Mutating a minibinder against a Glycomyces DUF6283 protein

The surface this binder covers, on a DUF6283 family protein from Glycomyces, combines a largely nonpolar helical patch with a neighboring loop that exposes a tryptophan. The binder is a helical protein of 84 residues. All structures and binding effects described here are computed, not measured.

Target sequence: MPHRTPPPSNDARAATDPEWVCEDPGGVWGVVRVDNAAGYRRTPCDTCPWRKDAPLGVFPDSVFESSRHTSVHQDWDGVIPNRFGCHSTAPGTGAKASLTCAGFLAVAGHENIGVRLSVLNGSIAPEALQPGDDWPELYSSYDEMAEANRAANAMKRGDR

Starting binder: MSKFDKAEFIEEMLEMFEDMAREVSEEDDKSARDKFINKMEYYEEELREIAENFDDFDDEVKDAIDKFLDKAEEIVEELKKKNQ

Modelled complex:
């Protein structure tokens, strides 16, 4: 197994890469700014936040605030909504390109109009819009994933 | 269970654009209408290209695409008139 990549951070490439959005230089989880993303993961990575067994409280609340537009169609701006990126392929990880997250596609891809278009034109396989048979359990929605992380972050801060 | 149904995807896209069109039509904001027109025209062209390049869609999907394209043309024309 190659070395596990850390969560996105203030990688200088992330700040200047047109395919990646860096929201906060101090540890920002990136959103893939991809007008017609060339690639996507077929299985969720070990640390995919869409997995219910992913560690909670690793990513700041701002990550889930800034990435919501990928998974809820009312929050999108521009012509093509951004896609939720696989952080194991974020800039600074050694990956050649930032890939769309498999967990995102399976759970919320149908909410993203750009993903719908990609399925219609054949660049994303329809099977990507549902979990595979051997996959770990995923959250059922973006909001479920985001709330679990928000609650864990609040507990770490002592906010009740 | 499959979350993918091609005709349903297109029908839901049209409903979303119709709602957005209604909102920008009611606003006193030409810039918002221009942005929406640009967005609508992009998806119209993409669906037209898909229809031209893929000929084995069933009738339900073809009907959904035709309806989207017809409504998109009407919406764009009406909003362009408002912006003149």
């Amino acid at each position: 197994m190659p070395h596990r990549t850390p969560p996105p951070s203030n990688d200088a490439r992330a700040a200047t890469d047109p395919e990646w959005v860096c929201e906060d230089p101090g540890g920002v989880w990136g959103v893939v700014r991809v007008d017609n993303a060339a690639g996507y993961r077929r299985t969720p990575c070990d640390t995919c936040p869409w997995r219910k067994d992913a560690p909670l409280g690793v990513f700041p609340d701002s990550v889930f605030e800034s990435s919501r537009h990928t998974s809820v169609h009312q929050d999108w701006d521009g012509v093509i909504p951004n896609r939720f990126g696989c952080h194991s392929t974020a800039p600074g990880t050694g990956a050649k390109a930032s890939l769309t997250c498999a967990g995102f596609l399976a759970v919320a891809g149908h909410e993203n109009i750009g993903v719908r278009l990609s399925v219609l034109n054949g660049s994303i396989a329809p099977e990507a819009l549902q979990p595979g048979d051997d996959w770990p359990e995923l959250y059922s929605s973006y909001d479920e994933m985001a709330e679990a992380n928000r609650a864990a972050n609040a507990m770490k801060r002592g906010d009740r | 269970m499959s979350k993918f149904d091609k005709a349903e995807f297109i029908e839901e896209m049209l409903e979303m654009f119709e709602d957005m069109a209604r909102e920008v039509s009611e606003e006193d904001d030409k810039s918002a209408r221009d942005k929406f027109i640009n967005k609508m025209e992009y998806y119209e062209e993409e669906l037209r290209e898909i229809a031209e390049n893929f000929d084995d869609f069933d009738d339900e999907v073809k009907d959904a695409i035709d309806k989207f394209l017809d409504k998109a043309e009407e919406i764009v024309e009406e909003l362009k008139k408002k912006n003149q």

At the start, the binder's helix 1 lays F9, E12, M13, M16 and F17 across target residues including H110, I113 and R116. Helix 2 meets the target's loop (W76, V79, I80) through K39, Y42 and Y43, then continues past target L117, L120 and N121. Mutations always refer to the binder, and each trial is made from and compared with the incumbent, the best design so far.

Trial 1. Consequence of F9Y with M20I, both in helix 1: weakened predicted binding. Y9 keeps the backbone hydrogen bond to target R116 and reaches V119 and L120, but leaves H110. I20 rests against target W76, which M20 only grazes. Elsewhere, the binder's Y42 and Y43 lose contacts with the target loop. These losses may outweigh the gains, though neither mutation can be blamed separately.

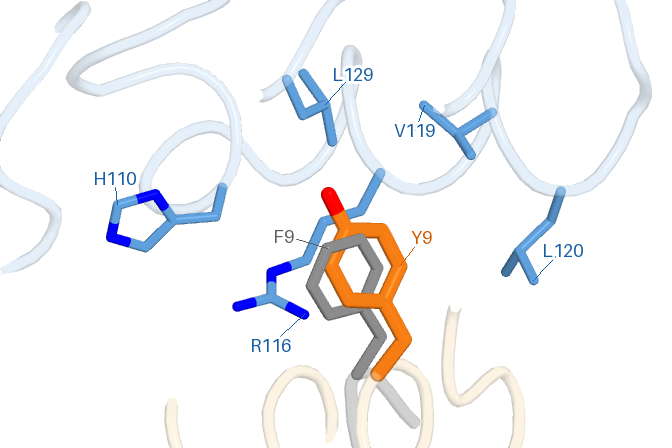
F9Y beside target H110, R116, V119, L120 and L129, with the old side chain gray, the new one orange and target residues blue. These views use one predicted model apiece and draw its polar contacts as dashes; some don't hold up in repeat predictions, and the text doesn't count them.

Trial 2. For the I50A variant, the predicted strength of binding shrinks sharply. In helix 2, I50 fits against target L117, L120 and N121, whereas alanine scarcely reaches L120. The binder shifts, and its Y42 leaves the target loop. The bulk of isoleucine probably helps seat this end of the helix.

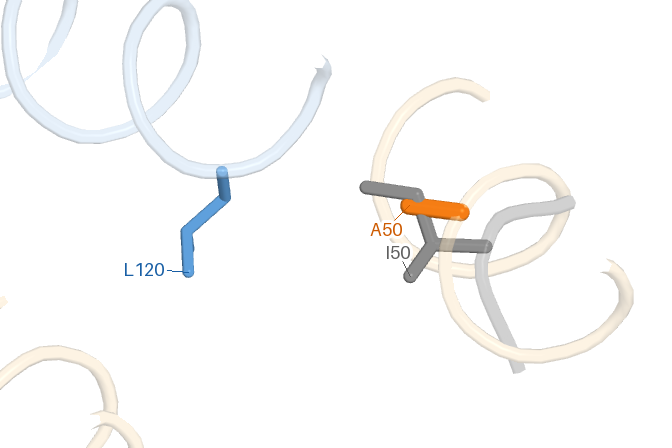
I50A near target L120, with the old binder overlaid on the new pose.

Trial 3. Change: K39E with E46L, both in helix 2. Effect on the binder's modelled hold on the target: looser. Position 39 trades its contact with target W76 for packing and backbone hydrogen bonds at V79 and I80. L46 touches target L117 just as the glutamate does, while binder F9 slips off H110. New hydrogen bonds and a more hydrophobic side chain evidently need not add up to an improvement.

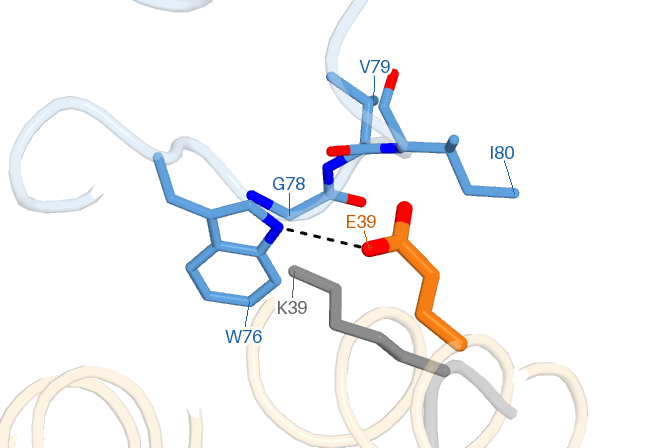
K39E with target W76, G78, V79 and I80.

Trial 4. Consequence of F9M: weakened binding in the prediction. Methionine at this helix 1 position touches target R116 and V119, but gives up H110, L129 and the backbone hydrogen bond to R116. A slender, flexible chain seems unable to span the site as a flat ring does.

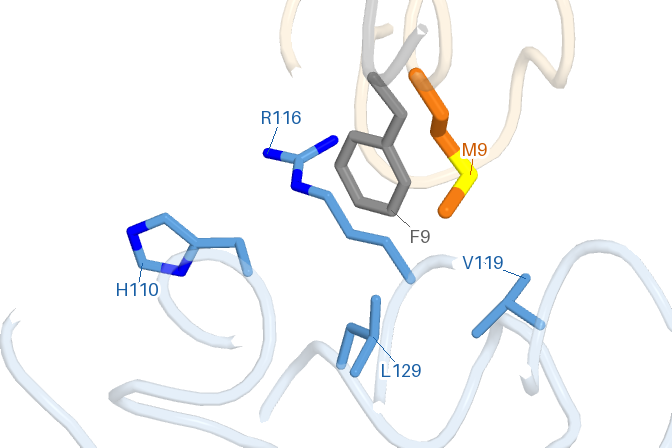
F9M among target H110, R116, V119 and L129.

Trial 5. For the E12D variant, the computed strength of binding shrinks. E12, in helix 1, both forms a salt bridge with target R116 and lies against it. Aspartate, one methylene shorter, retains only the salt bridge. The lost packing may matter, as may aspartate's poorer suitability for helices.

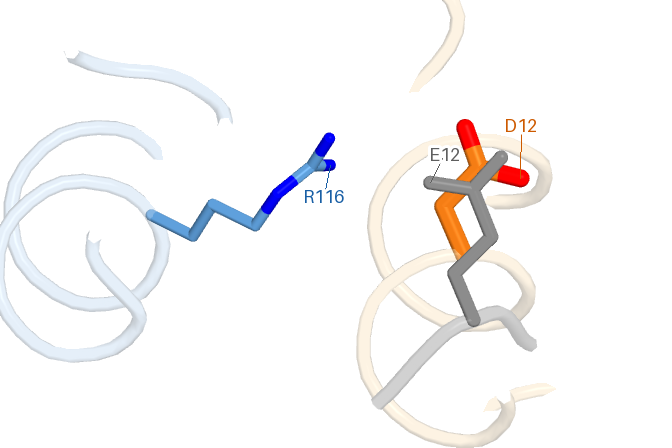
E12D beside target R116.

Trial 6. Change: E49K. Effect on the predicted hold: tighter. Neither side chain at this helix 2 position makes a lasting contact with the target, although binder M13 now reaches target L120. Lysine might ease repulsion on the binder's acidic surface, but the contacts offer no direct explanation. E49K is carried forward in the new incumbent.

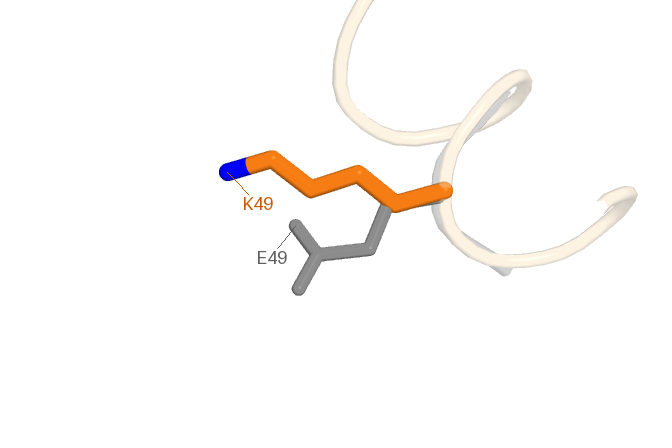
E49K, with no target residue near enough to be drawn.

Trial 7. Consequence of L47K: greatly weakened predicted binding. In the incumbent, this helix 2 leucine only brushes target L120, and lysine makes no persistent contact. The binder moves, losing among other contacts the hydrogen bond that its K39 makes to the backbone of target W76. L47 probably supports the packing of the binder's own helices beside a nonpolar patch, where a charge would be costly.

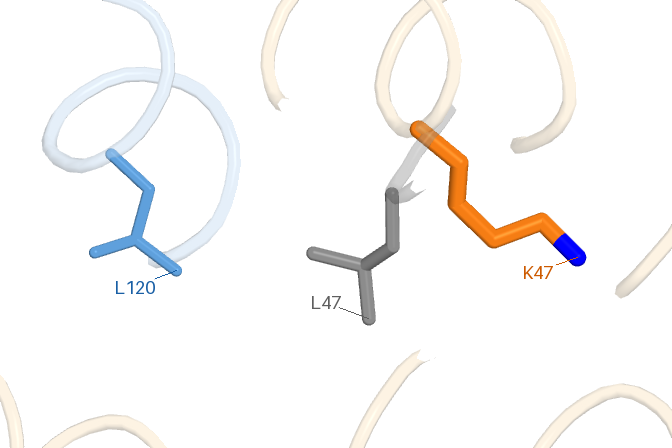
L47K near target L120.

Trial 8. For the variant combining F4Y and F9W, the predicted strength of binding grows. In the N-terminal loop, position 4 moves from target V119 and P126 to L129. W9 gives up L120 but keeps H110, R116, V119, L129 and the backbone hydrogen bond. Binder M16 also gains contact with target W76, and L47 with L117. The broad indole ring may seat the helices better, but the credit cannot be divided between the mutations. Both join E49K in the incumbent.

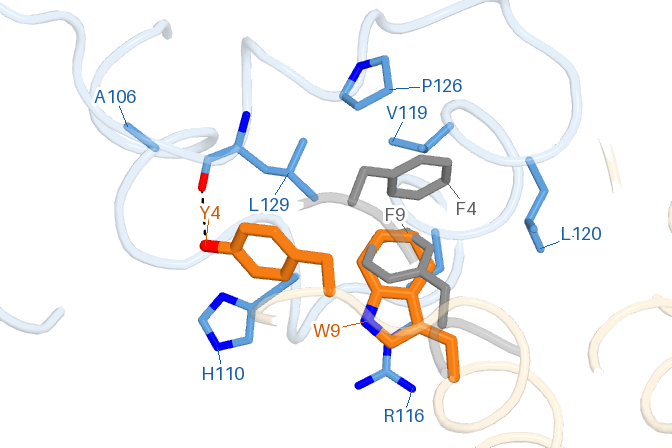
F9W and F4Y with target A106, H110, R116, V119, L120, P126 and L129.

Trial 9. Change: K39L. Effect on the computed hold: looser. The helix 2 lysine lies along target W76 and V79 and hydrogen-bonds to the W76 backbone. Leucine touches W76 and I80, but its side chain cannot donate that bond. The loop appears to suit lysine's combination of a nonpolar stem and a polar tip.

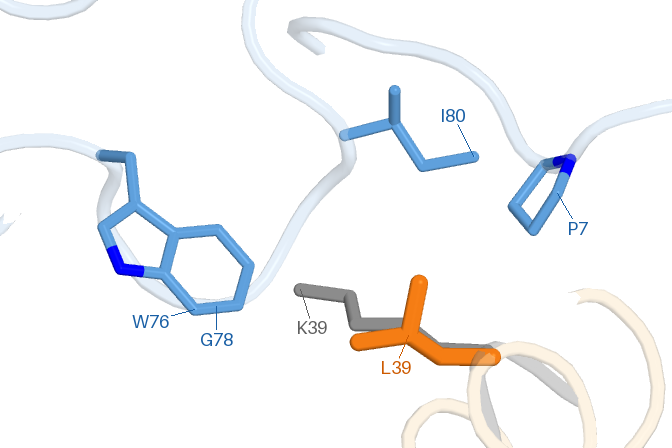
K39L with target P7, W76, G78 and I80, the old binder overlaid on the new pose.

Trial 10. Consequence of K35R: weakened modelled binding. This helix 2 mutation preserves the positive charge, and neither residue engages the target consistently. The contacts leave the result unexplained.

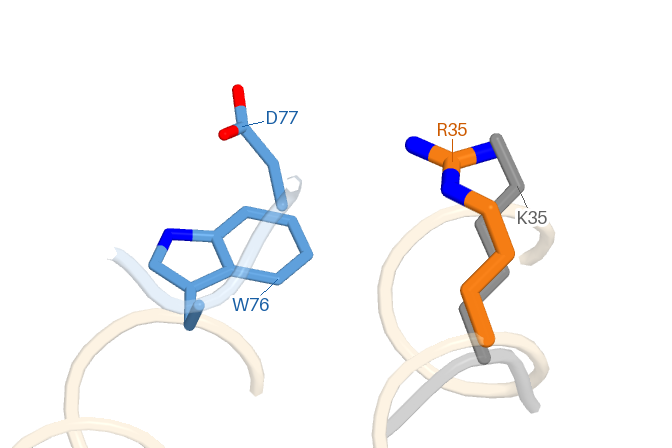
K35R near target W76 and D77.

Trial 11. For the A32K variant, the expected strength of binding shrinks. A32, in helix 2, stays clear of the target, whereas lysine reaches D77 and G78, forming a salt bridge and a backbone hydrogen bond with D77. However, the binder shifts, its E23 approaches the like-charged D77, and its K39 releases W76. The new ion pair seems to come at the expense of a better arrangement.

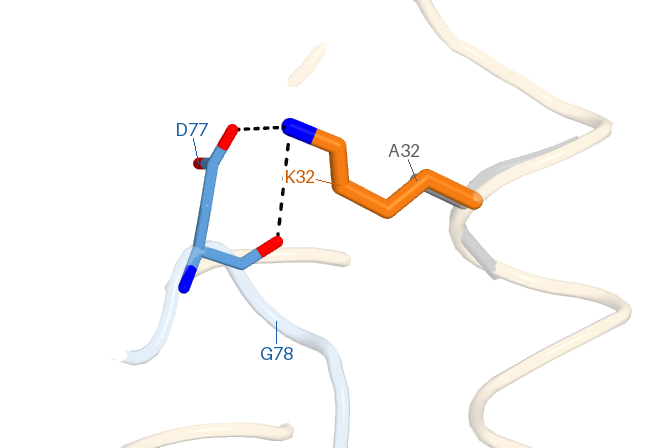
A32K with target D77 and G78, the old binder overlaid on the new pose.

Trial 12. Change: D34N in helix 2 with F68V in helix 3. Effect on the predicted hold: much looser. Neither position has a stable target contact before or after, yet binder K39 loses target W76, and Y42 loses V79. Replacing phenylalanine with the smaller valine could leave a cavity in the binder's core, though a contribution from D34N cannot be excluded.

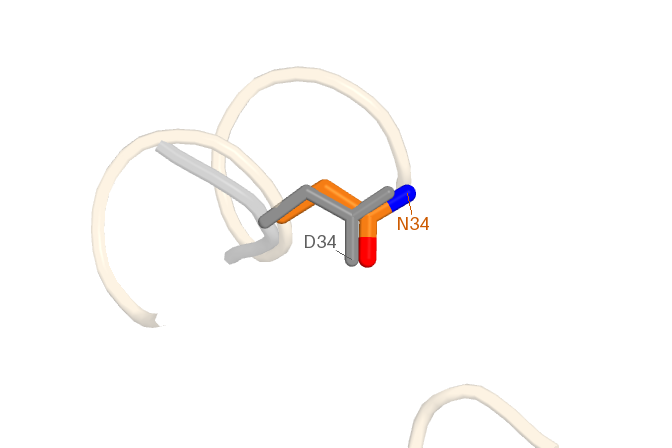
D34N, with the old binder overlaid on the new pose and no target residue close enough to show.

Trial 13. Consequence of W9L: weakened computed binding. Leucine retains target R116, the backbone hydrogen bond and V119, but misses H110 and L129. The contacts that binder M16 and L47 gain in trial 8 also disappear. As with methionine, hydrophobicity alone seems insufficient at this helix 1 position.

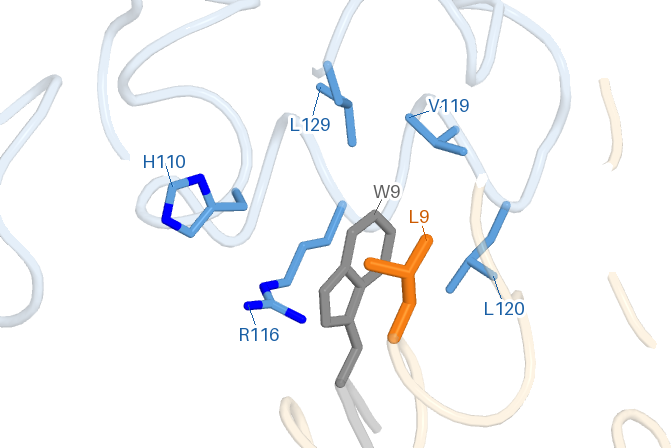
W9L among target H110, R116, V119, L120 and L129.

Trial 14. For the variant combining S2K and K35R, the predicted strength of binding shrinks. Neither the N-terminal position nor the helix 2 position keeps up a target contact, though binder Y42 loses target V79. K35R is already unfavorable alone, so the role of S2K remains unclear.

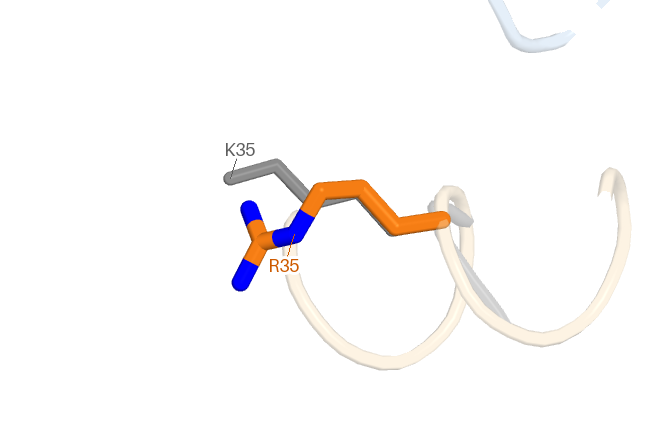
K35R, with the old binder overlaid on the new pose and no target residue within drawing range.

Trial 15. Change: K39L with N53R. Effect on the modelled hold: looser. L39 touches only target I80, forfeiting lysine's hydrogen bond and its contacts with W76 and V79. In the loop after helix 2, R53 just skims target N121, where asparagine has no regular contact. The outcome agrees with trial 9, and any benefit from arginine fails to compensate.

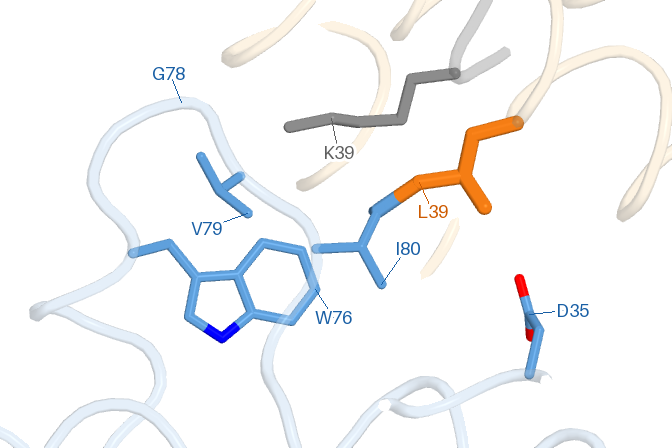
K39L with target D35, W76, G78, V79 and I80.

The best design overall is that of trial 8, carrying F4Y, F9W and E49K. Its interface is modelled with confidence, and it is predicted to bind better than the starting binder.

Final binder: MSKYDKAEWIEEMLEMFEDMAREVSEEDDKSARDKFINKMEYYEEELRKIAENFDDFDDEVKDAIDKFLDKAEEIVEELKKKNQ

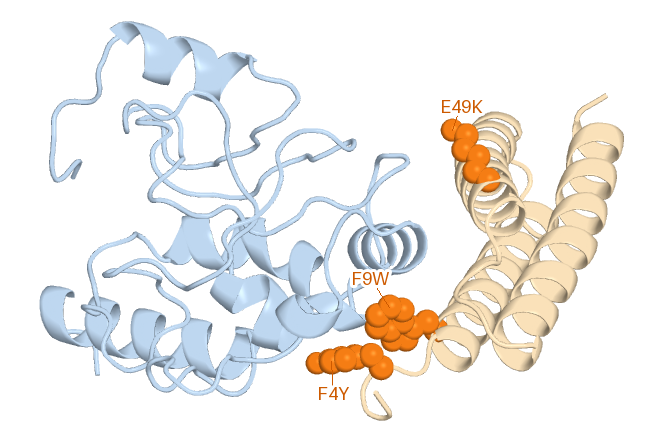
The final complex, with the target pale blue, the binder pale orange and side chains that differ from the start as orange spheres.

For this target, the predictions favor a large aromatic residue at binder position 9, spanning target H110, R116, V119 and L129; tryptophan, accompanied by Y4, fares best. They prefer glutamate to aspartate at 12, opposite R116, and bulky aliphatic residues at 47 and 50, beside L117 and L120. At the target's W76 loop they favor lysine at 39, with Y42 and Y43 nearby, although those tyrosines, like M13 and M16 over target I113, remain untested by mutation. Away from the interface, they favor lysine at 35 and 49. The changes they discourage are a nonaromatic residue at 9, a small one at 50, a lysine at 47 or 32, loss of K39's hydrogen bond to W76 and, less certainly, shrinking the binder's F68.